Researcher: The target is a putative pterin-4-alpha-carbinolamine dehydratase from the Terrabacteria group: MSDLSREQCVKPQKGMPPLSGNEVDNLLPLAEGWLVIDSEEVPKLQKTFRFKRYKDALDFVVAVGWAADEQDHHPKITIEYGKVTVEWWTHVINGLHRNDFIMAAKTDEIYRSREDTKPRIS

The starting nanobody, numbered sequentially along its chain, is: DVQLVESGGGLVQPGGSLRLSCAASESISSSVPMAWYRQGPGEQRELVAVIGEKGSTYYADSVKGRFTISRDNAKNMVYLLMSNLRPEDTAVYYCNRLYGTPWGQGTQVTVSS

Folding the sequences together gives this model.
Amino acid sequence: MSDLSREQCVKPQKGMPPLSGNEVDNLLPLAEGWLVIDSEEVPKLQKTFRFKRYKDALDFVVAVGWAADEQDHHPKITIEYGKVTVEWWTHVINGLHRNDFIMAAKTDEIYRSREDTKPRIS
Amino acid sequence: DVQLVESGGGLVQPGGSLRLSCAASESISSSVPMAWYRQGPGEQRELVAVIGEKGSTYYADSVKGRFTISRDNAKNMVYLLMSNLRPEDTAVYYCNRLYGTPWGQGTQVTVSS
Repeated sequence: MSDLSREQCVKPQKGMPPLSGNEVDNLLPLAEGWLVIDSEEVPKLQKTFRFKRYKDALDFVVAVGWAADEQDHHPKITIEYGKVTVEWWTHVINGLHRNDFIMAAKTDEIYRSREDTKPRIS
Repeated sequence: DVQLVESGGGLVQPGGSLRLSCAASESISSSVPMAWYRQGPGEQRELVAVIGEKGSTYYADSVKGRFTISRDNAKNMVYLLMSNLRPEDTAVYYCNRLYGTPWGQGTQVTVSS
């Protein structure tokens, strides 16, 4: 399976069409747990991440922000006690681009890198 | 699980240099920002430097201009080149993912005449 998290975002061209439904369907299996939502007539990738402590949620948000700035592709992030909701879409085309799936994959890797993802049963 | 092994610390005179190395397991994705931290006696662990996948960097004001962070993604290595060291740089230095866990053992840097 392709590892999207190792790809780099590219600058989308203004006016290019967003990914088609078929293209999204081909990519979505590579972004496990992400959902396509339609908000204000714009399709977006969304996933909710759980945390026991608010400080851990804050640290996650900062790490995602670092990756976003470096790739020059930025998400909507909502932080609440116990959870963070991350949304990716491409503003210049009002829809989804491969970049959104790349960043979703990078977001997943950042989440998996945390201590609270370690087995606690051992 | 990610494993992090820091090395390269030691005793150095003020004004000297050291190069710290961090060996990270192959399970760490290059997309994850990496960082060096340090903890002096009786102090909280503090962020020293950050490096992103594409080489973007951040440095704490106290080390800016003296320390250089770098990474070799092919080898899963992160480095911290420390120059013009001062007694206040004395600390245990840790490598990690930016705000990640777990922590390694760290490597002691002691700057003393």

Modeller: The structures and binding outcomes here are all computed predictions, with no measured affinities behind them.

Researcher: Is the variant with K54S and T57I, both in CDR2, a tighter or a looser binder than the starting design?

Modeller: Far looser, by prediction, so the starting design remains our reference. Binder K54 packs against target E70 and hydrogen-bonds to it through the backbone, while T57 only grazes target W66. The variant has no reliable pose. Serine may be too short to cover E70, but the two mutations cannot be separated.

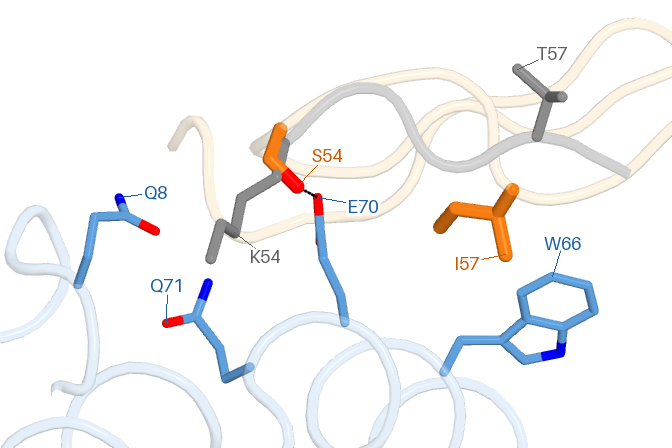
K54S and T57I near target W66 and E70, with old side chains gray, new ones orange and target residues blue. Here and below, any dashes link polar atoms that lie close in one sampled model; a bond that most other predictions lack is treated as absent in the text.

Researcher: Does P33L, in CDR1, leave affinity intact?

Modeller: Predicted affinity actually increases, and this becomes the reference. Proline rests on target W66, whereas leucine reaches target A63. The pose shifts, bringing binder L98 onto A63 too and binder V32 onto target K106, though S29, S31 and R97 give up contacts. Leucine probably covers this nonpolar helix surface better.

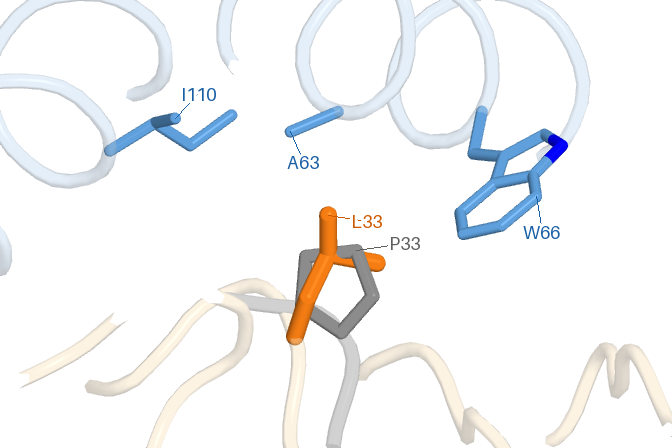
P33L with target A63, W66 and I110.

Researcher: Would one anticipate weaker binding with L33E and G55D?

Modeller: Yes, much weaker, and no dependable pose emerges. Glutamate replaces the leucine on target A63, and aspartate replaces a glycine whose backbone bonds to target E70. A charge on a nonpolar patch and an acid beside another acid are both plausible costs.

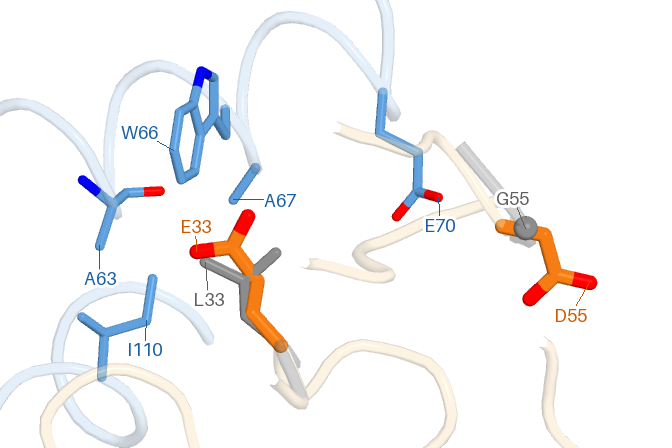
L33E and G55D overlaid on the reference pose, with target A63 and E70.

Researcher: Would you expect L33I, E53P, G100K and T101L to destabilise the complex?

Modeller: Yes, it is likely strongly destabilised, and its arrangement is uncertain. Binder E53 hydrogen-bonds to target Q8 and E70 and forms a salt bridge with target K106. Proline has neither its charge nor a backbone NH. Still, the mutations also disturb the residue on target A63 and the CDR3 stretch beside target S113, so the cause is open.

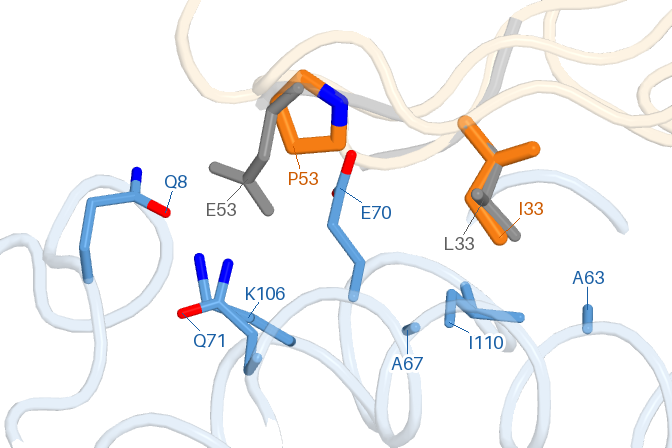
E53P and L33I overlaid on the reference pose, with target Q8, A63, E70 and K106.

Researcher: Is the G52D, S56D variant tighter or looser than the reference?

Modeller: It is predicted to be far looser, with no settled pose. Binder G52 lies just against target E70, and S56 bonds to E70 through both backbone and side chain. Aspartates here would probably repel that glutamate and remove the serine's hydroxyl bond.

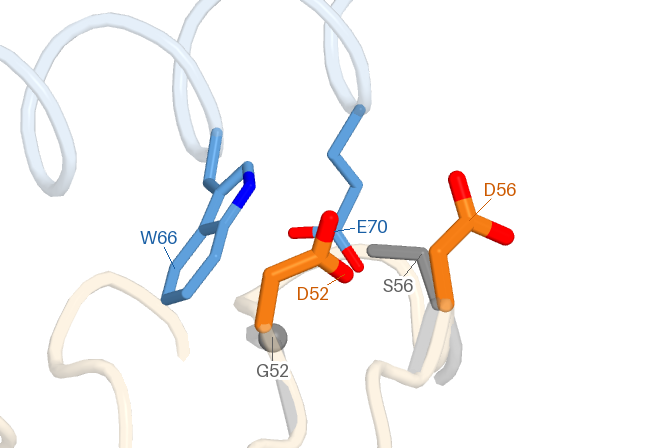
S56D and G52D overlaid on the reference pose, with target W66 and E70.

Researcher: Does affinity survive S29A, E53Q, K54I and Y58K together?

Modeller: It rises in the prediction, and these mutations carry forward. Binder Q53 trades the salt bridge with target K106 for a hydrogen bond and bonds to the backbone of target S5 instead of to Q8. It also no longer puts a negative charge beside target E70, which may be the benefit, though no variant isolates it. Binder I54 still packs on target Q8 and E70, K58 still lies on target W66, and position 29 has no steady contact either way.

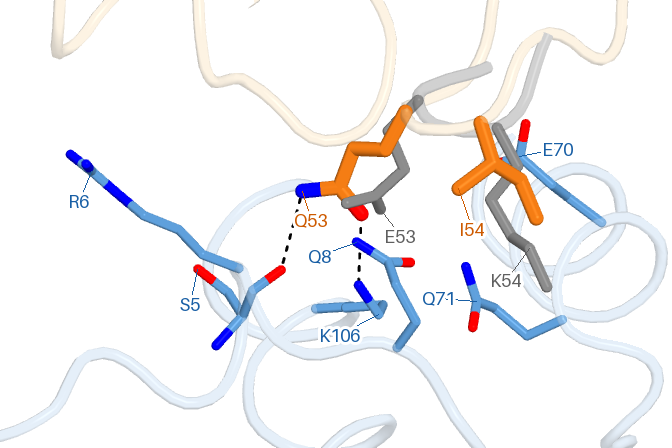
E53Q and K54I with target S5, Q8, E70 and K106.

Researcher: Should S31Y, V32L, S56K and Y99M bind less well than this reference?

Modeller: Yes, far weaker binding is anticipated. Binder Y31 loses serine's hydrogen bond to target E109. L32 keeps valine's packing but drops its backbone bond to E109, and K56 lacks serine's side-chain bond to target E70. M99 adds contact with target F60, which apparently cannot offset these and other lost polar links.

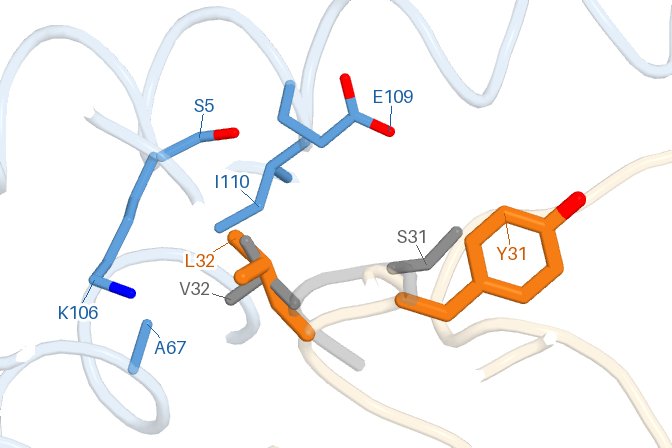
V32L and S31Y with target K106, E109 and I110.

Researcher: Would L33P, Q53E, I54K and K58Y destabilise the complex?

Modeller: Very much so, in the model. All four restore starting residues, and the pose moves. Binder P33 leaves target A63 for W66, and V32 loses its packing on target K106 and its backbone bond to target E109. Binder E53 regains the K106 salt bridge but again sits near target E70's negative charge. That bridge seems insufficient to pay for the rest.

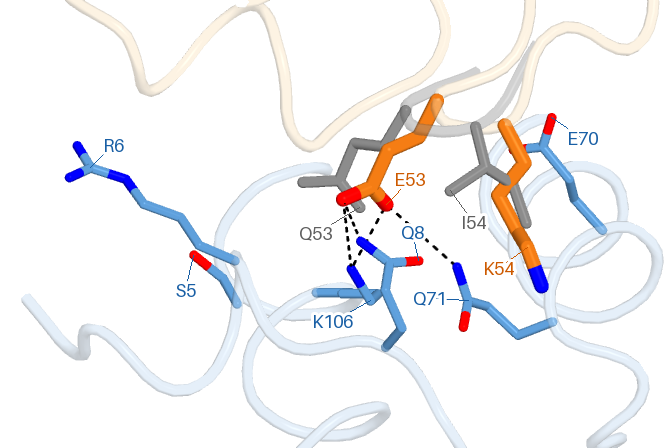
Q53E and I54K with target S5, Q8, E70 and K106.

Researcher: Do S31I, Q53W, K58F and T101Y make a tighter or a looser binder?

Modeller: A far looser one, as computed. Binder W53 packs on target Q8 but gives up glutamine's bonds to target S5 and K106, and I31 cannot hydrogen-bond to target E109. F58 stays on target W66, and Y101 settles against target E115. Added bulk seems a poor exchange for those polar contacts.

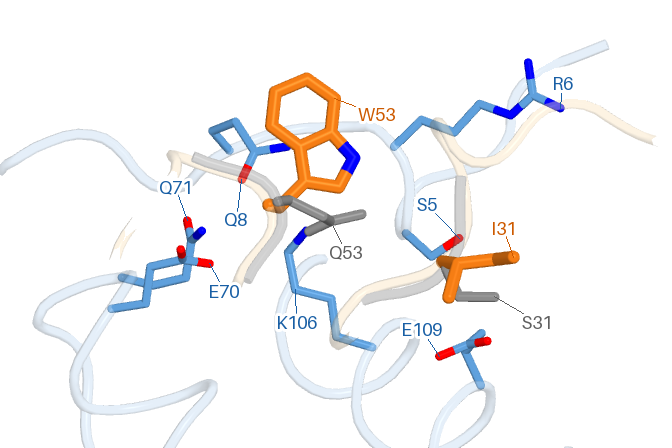
Q53W and S31I with target S5, Q8, K106 and E109.

Researcher: Does S30G leave affinity intact?

Modeller: Yes, predicted affinity is about the same, and the reference is unchanged. Serine's hydrogen bond to target R6 gives way to one from the glycine backbone. Binder E26 likewise swaps its salt bridge with R6 for a backbone bond, so the serine side chain appears dispensable here.

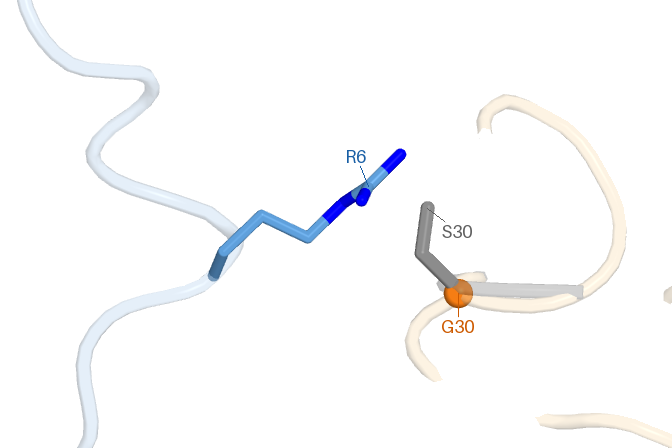
S30G with target R6.

Researcher: Would one anticipate poorer binding from V32N, V50L, G52N and Q53H?

Modeller: Yes, far poorer, without a trustworthy pose. Binder V32 nestles against target K106, E109 and I110, where polar asparagine may fit badly. The other mutations enlarge the residues beside target W66 and E70 and replace the glutamine linking target S5 and K106. Any of them could contribute.

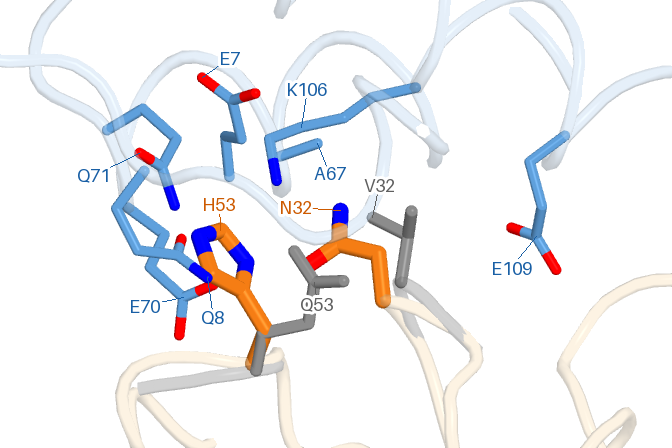
V32N and Q53H overlaid on the reference pose, with target E70, K106 and E109.

Researcher: Would you expect S31F and Y99F to destabilise the complex?

Modeller: No, it is likely stabilised, making this the reference. Binder F99 keeps tyrosine's packing on target D59 and exchanges target R114 for A63, a nonpolar neighbour that should suit a ring without a hydroxyl. Binder F31 loses serine's bond to target E109, but binder R97 now forms a salt bridge there. Binder A29 and S30 pack on target R6, while E26 loses its bridge to it. Neither mutation can take the credit alone.

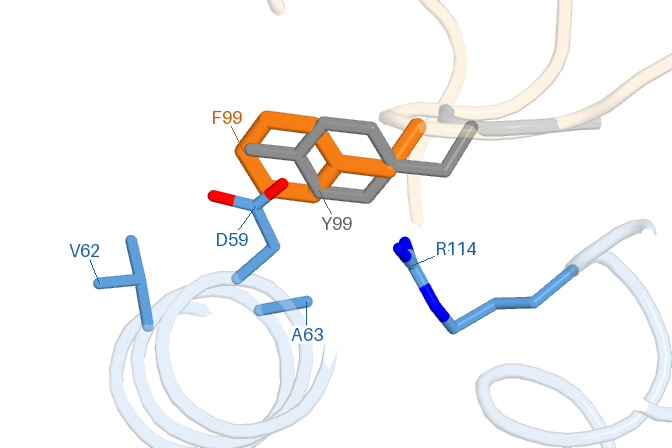
Y99F with target D59, V62, A63 and R114.

Researcher: Is the S27T, V32L, Q53V, S56K variant tighter or looser?

Modeller: Much looser, according to the prediction. Binder T27, like serine, only brushes target R6. L32 again loses the backbone bond to target E109, and K56 the side-chain bond to target E70. V53 cannot make glutamine's bonds to target S5 and K106. The combined loss of hydrogen bonds is a likely reason.

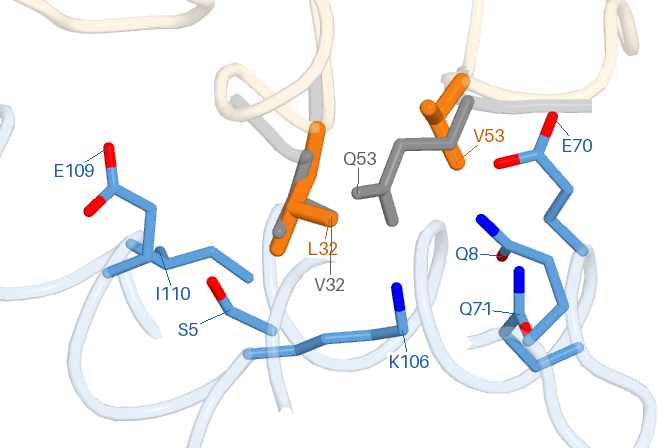
V32L and Q53V with target S5, K106, E109 and I110.

Researcher: Is affinity preserved with S30G and L33P?

Modeller: No, predicted affinity drops sharply. Binder G30 loses serine's packing on target R6, and P33 moves from target A63 to W66. Binder V32 lets go of target E109, and F99 of A63. S30G was neutral in an earlier reference and leucine outperformed proline on its own, so L33P is the likelier cause.

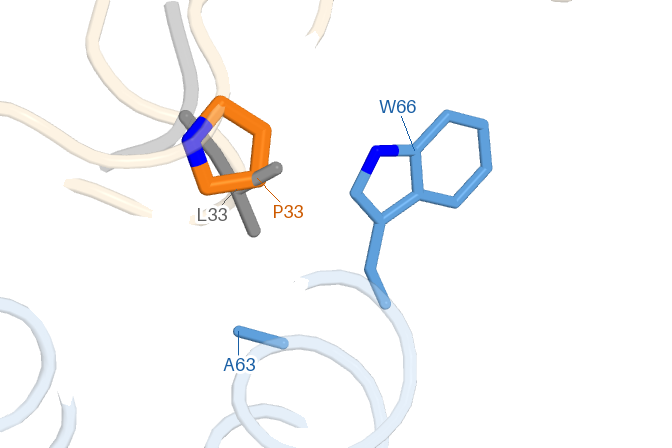
L33P with target A63 and W66.

Researcher: Should F31H, G52R, S56H and K58V weaken binding?

Modeller: Yes, much weaker binding is expected, and the pose is unresolved. Binder F31 hardly contacts target E109, but G52 and S56 flank target E70, where larger residues may crowd the loop, even a positively charged arginine. Valine may also be too short to replace lysine on target W66.

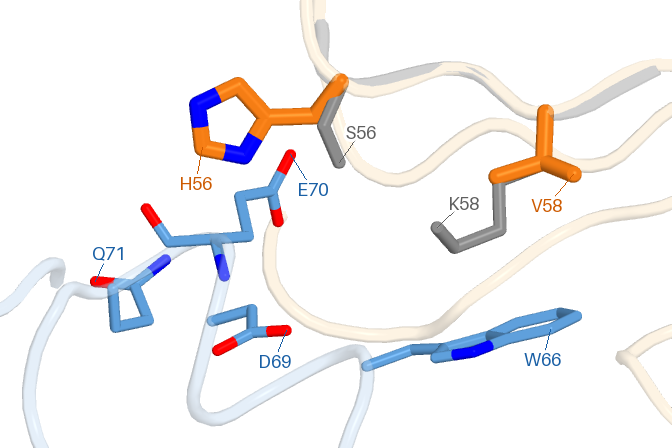
K58V and S56H overlaid on the reference pose, with target W66 and E70.

Researcher: Would Q53V and K58Y destabilise the complex?

Modeller: Yes, it is likely greatly destabilised, with no convincing pose. Valine removes the binder's amide that bonds to target S5 and K106. Tyrosine at 58 packed on target W66 in earlier designs, so suspicion falls more on Q53V, without proof.

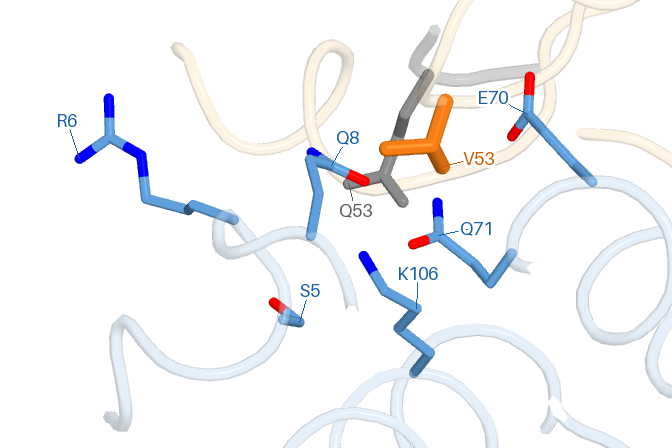
Q53V overlaid on the reference pose, with target S5, E70 and K106.

Researcher: Which design is best overall?

Modeller: The one carrying S29A, S31F, P33L, E53Q, K54I, Y58K and Y99F. It is predicted to bind far better than the start, with a confidently modelled interface: DVQLVESGGGLVQPGGSLRLSCAASESIASFVLMAWYRQGPGEQRELVAVIGQIGSTKYADSVKGRFTISRDNAKNMVYLLMSNLRPEDTAVYYCNRLFGTPWGQGTQVTVSS

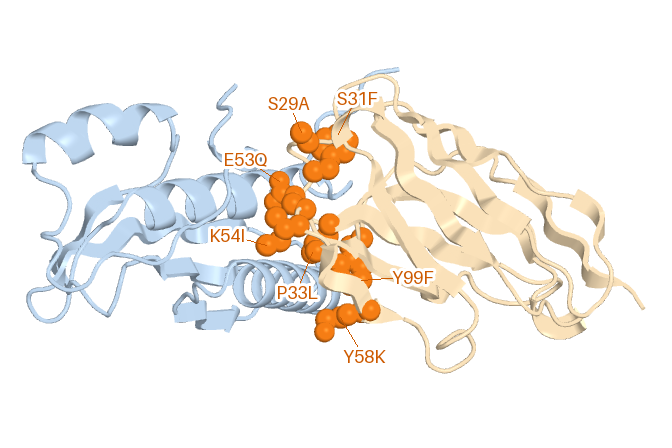
The final complex, with the target pale blue, the binder pale orange and side chains that differ from the start as orange spheres.

Researcher: What does this target want from a binder?

Modeller: The predictions favor nonpolar cover for target A63 and W66, supplied by binder L33, V50, L98 and F99 and the long side chain of K58. Leucine over proline at 33 is the only gain traced to a single mutation. They also favor a compact valine at binder 32, packed against target K106, E109 and I110, with binder R97 pairing with E109 and T101 bonding to the backbone near target S113.

Around target E70, they favor backbone hydrogen bonds from binder residues 53 to 56, with a neutral amide at 53, isoleucine at 54, glycines at 52 and 55, and a small hydroxyl at 56. Binder position 30 looks more forgiving. The changes to avoid are acids near target E70, proline or charge at binder 33, bulk at 52 or 56, and replacements for V32 or Q53, though most of these warnings rest on combined mutations.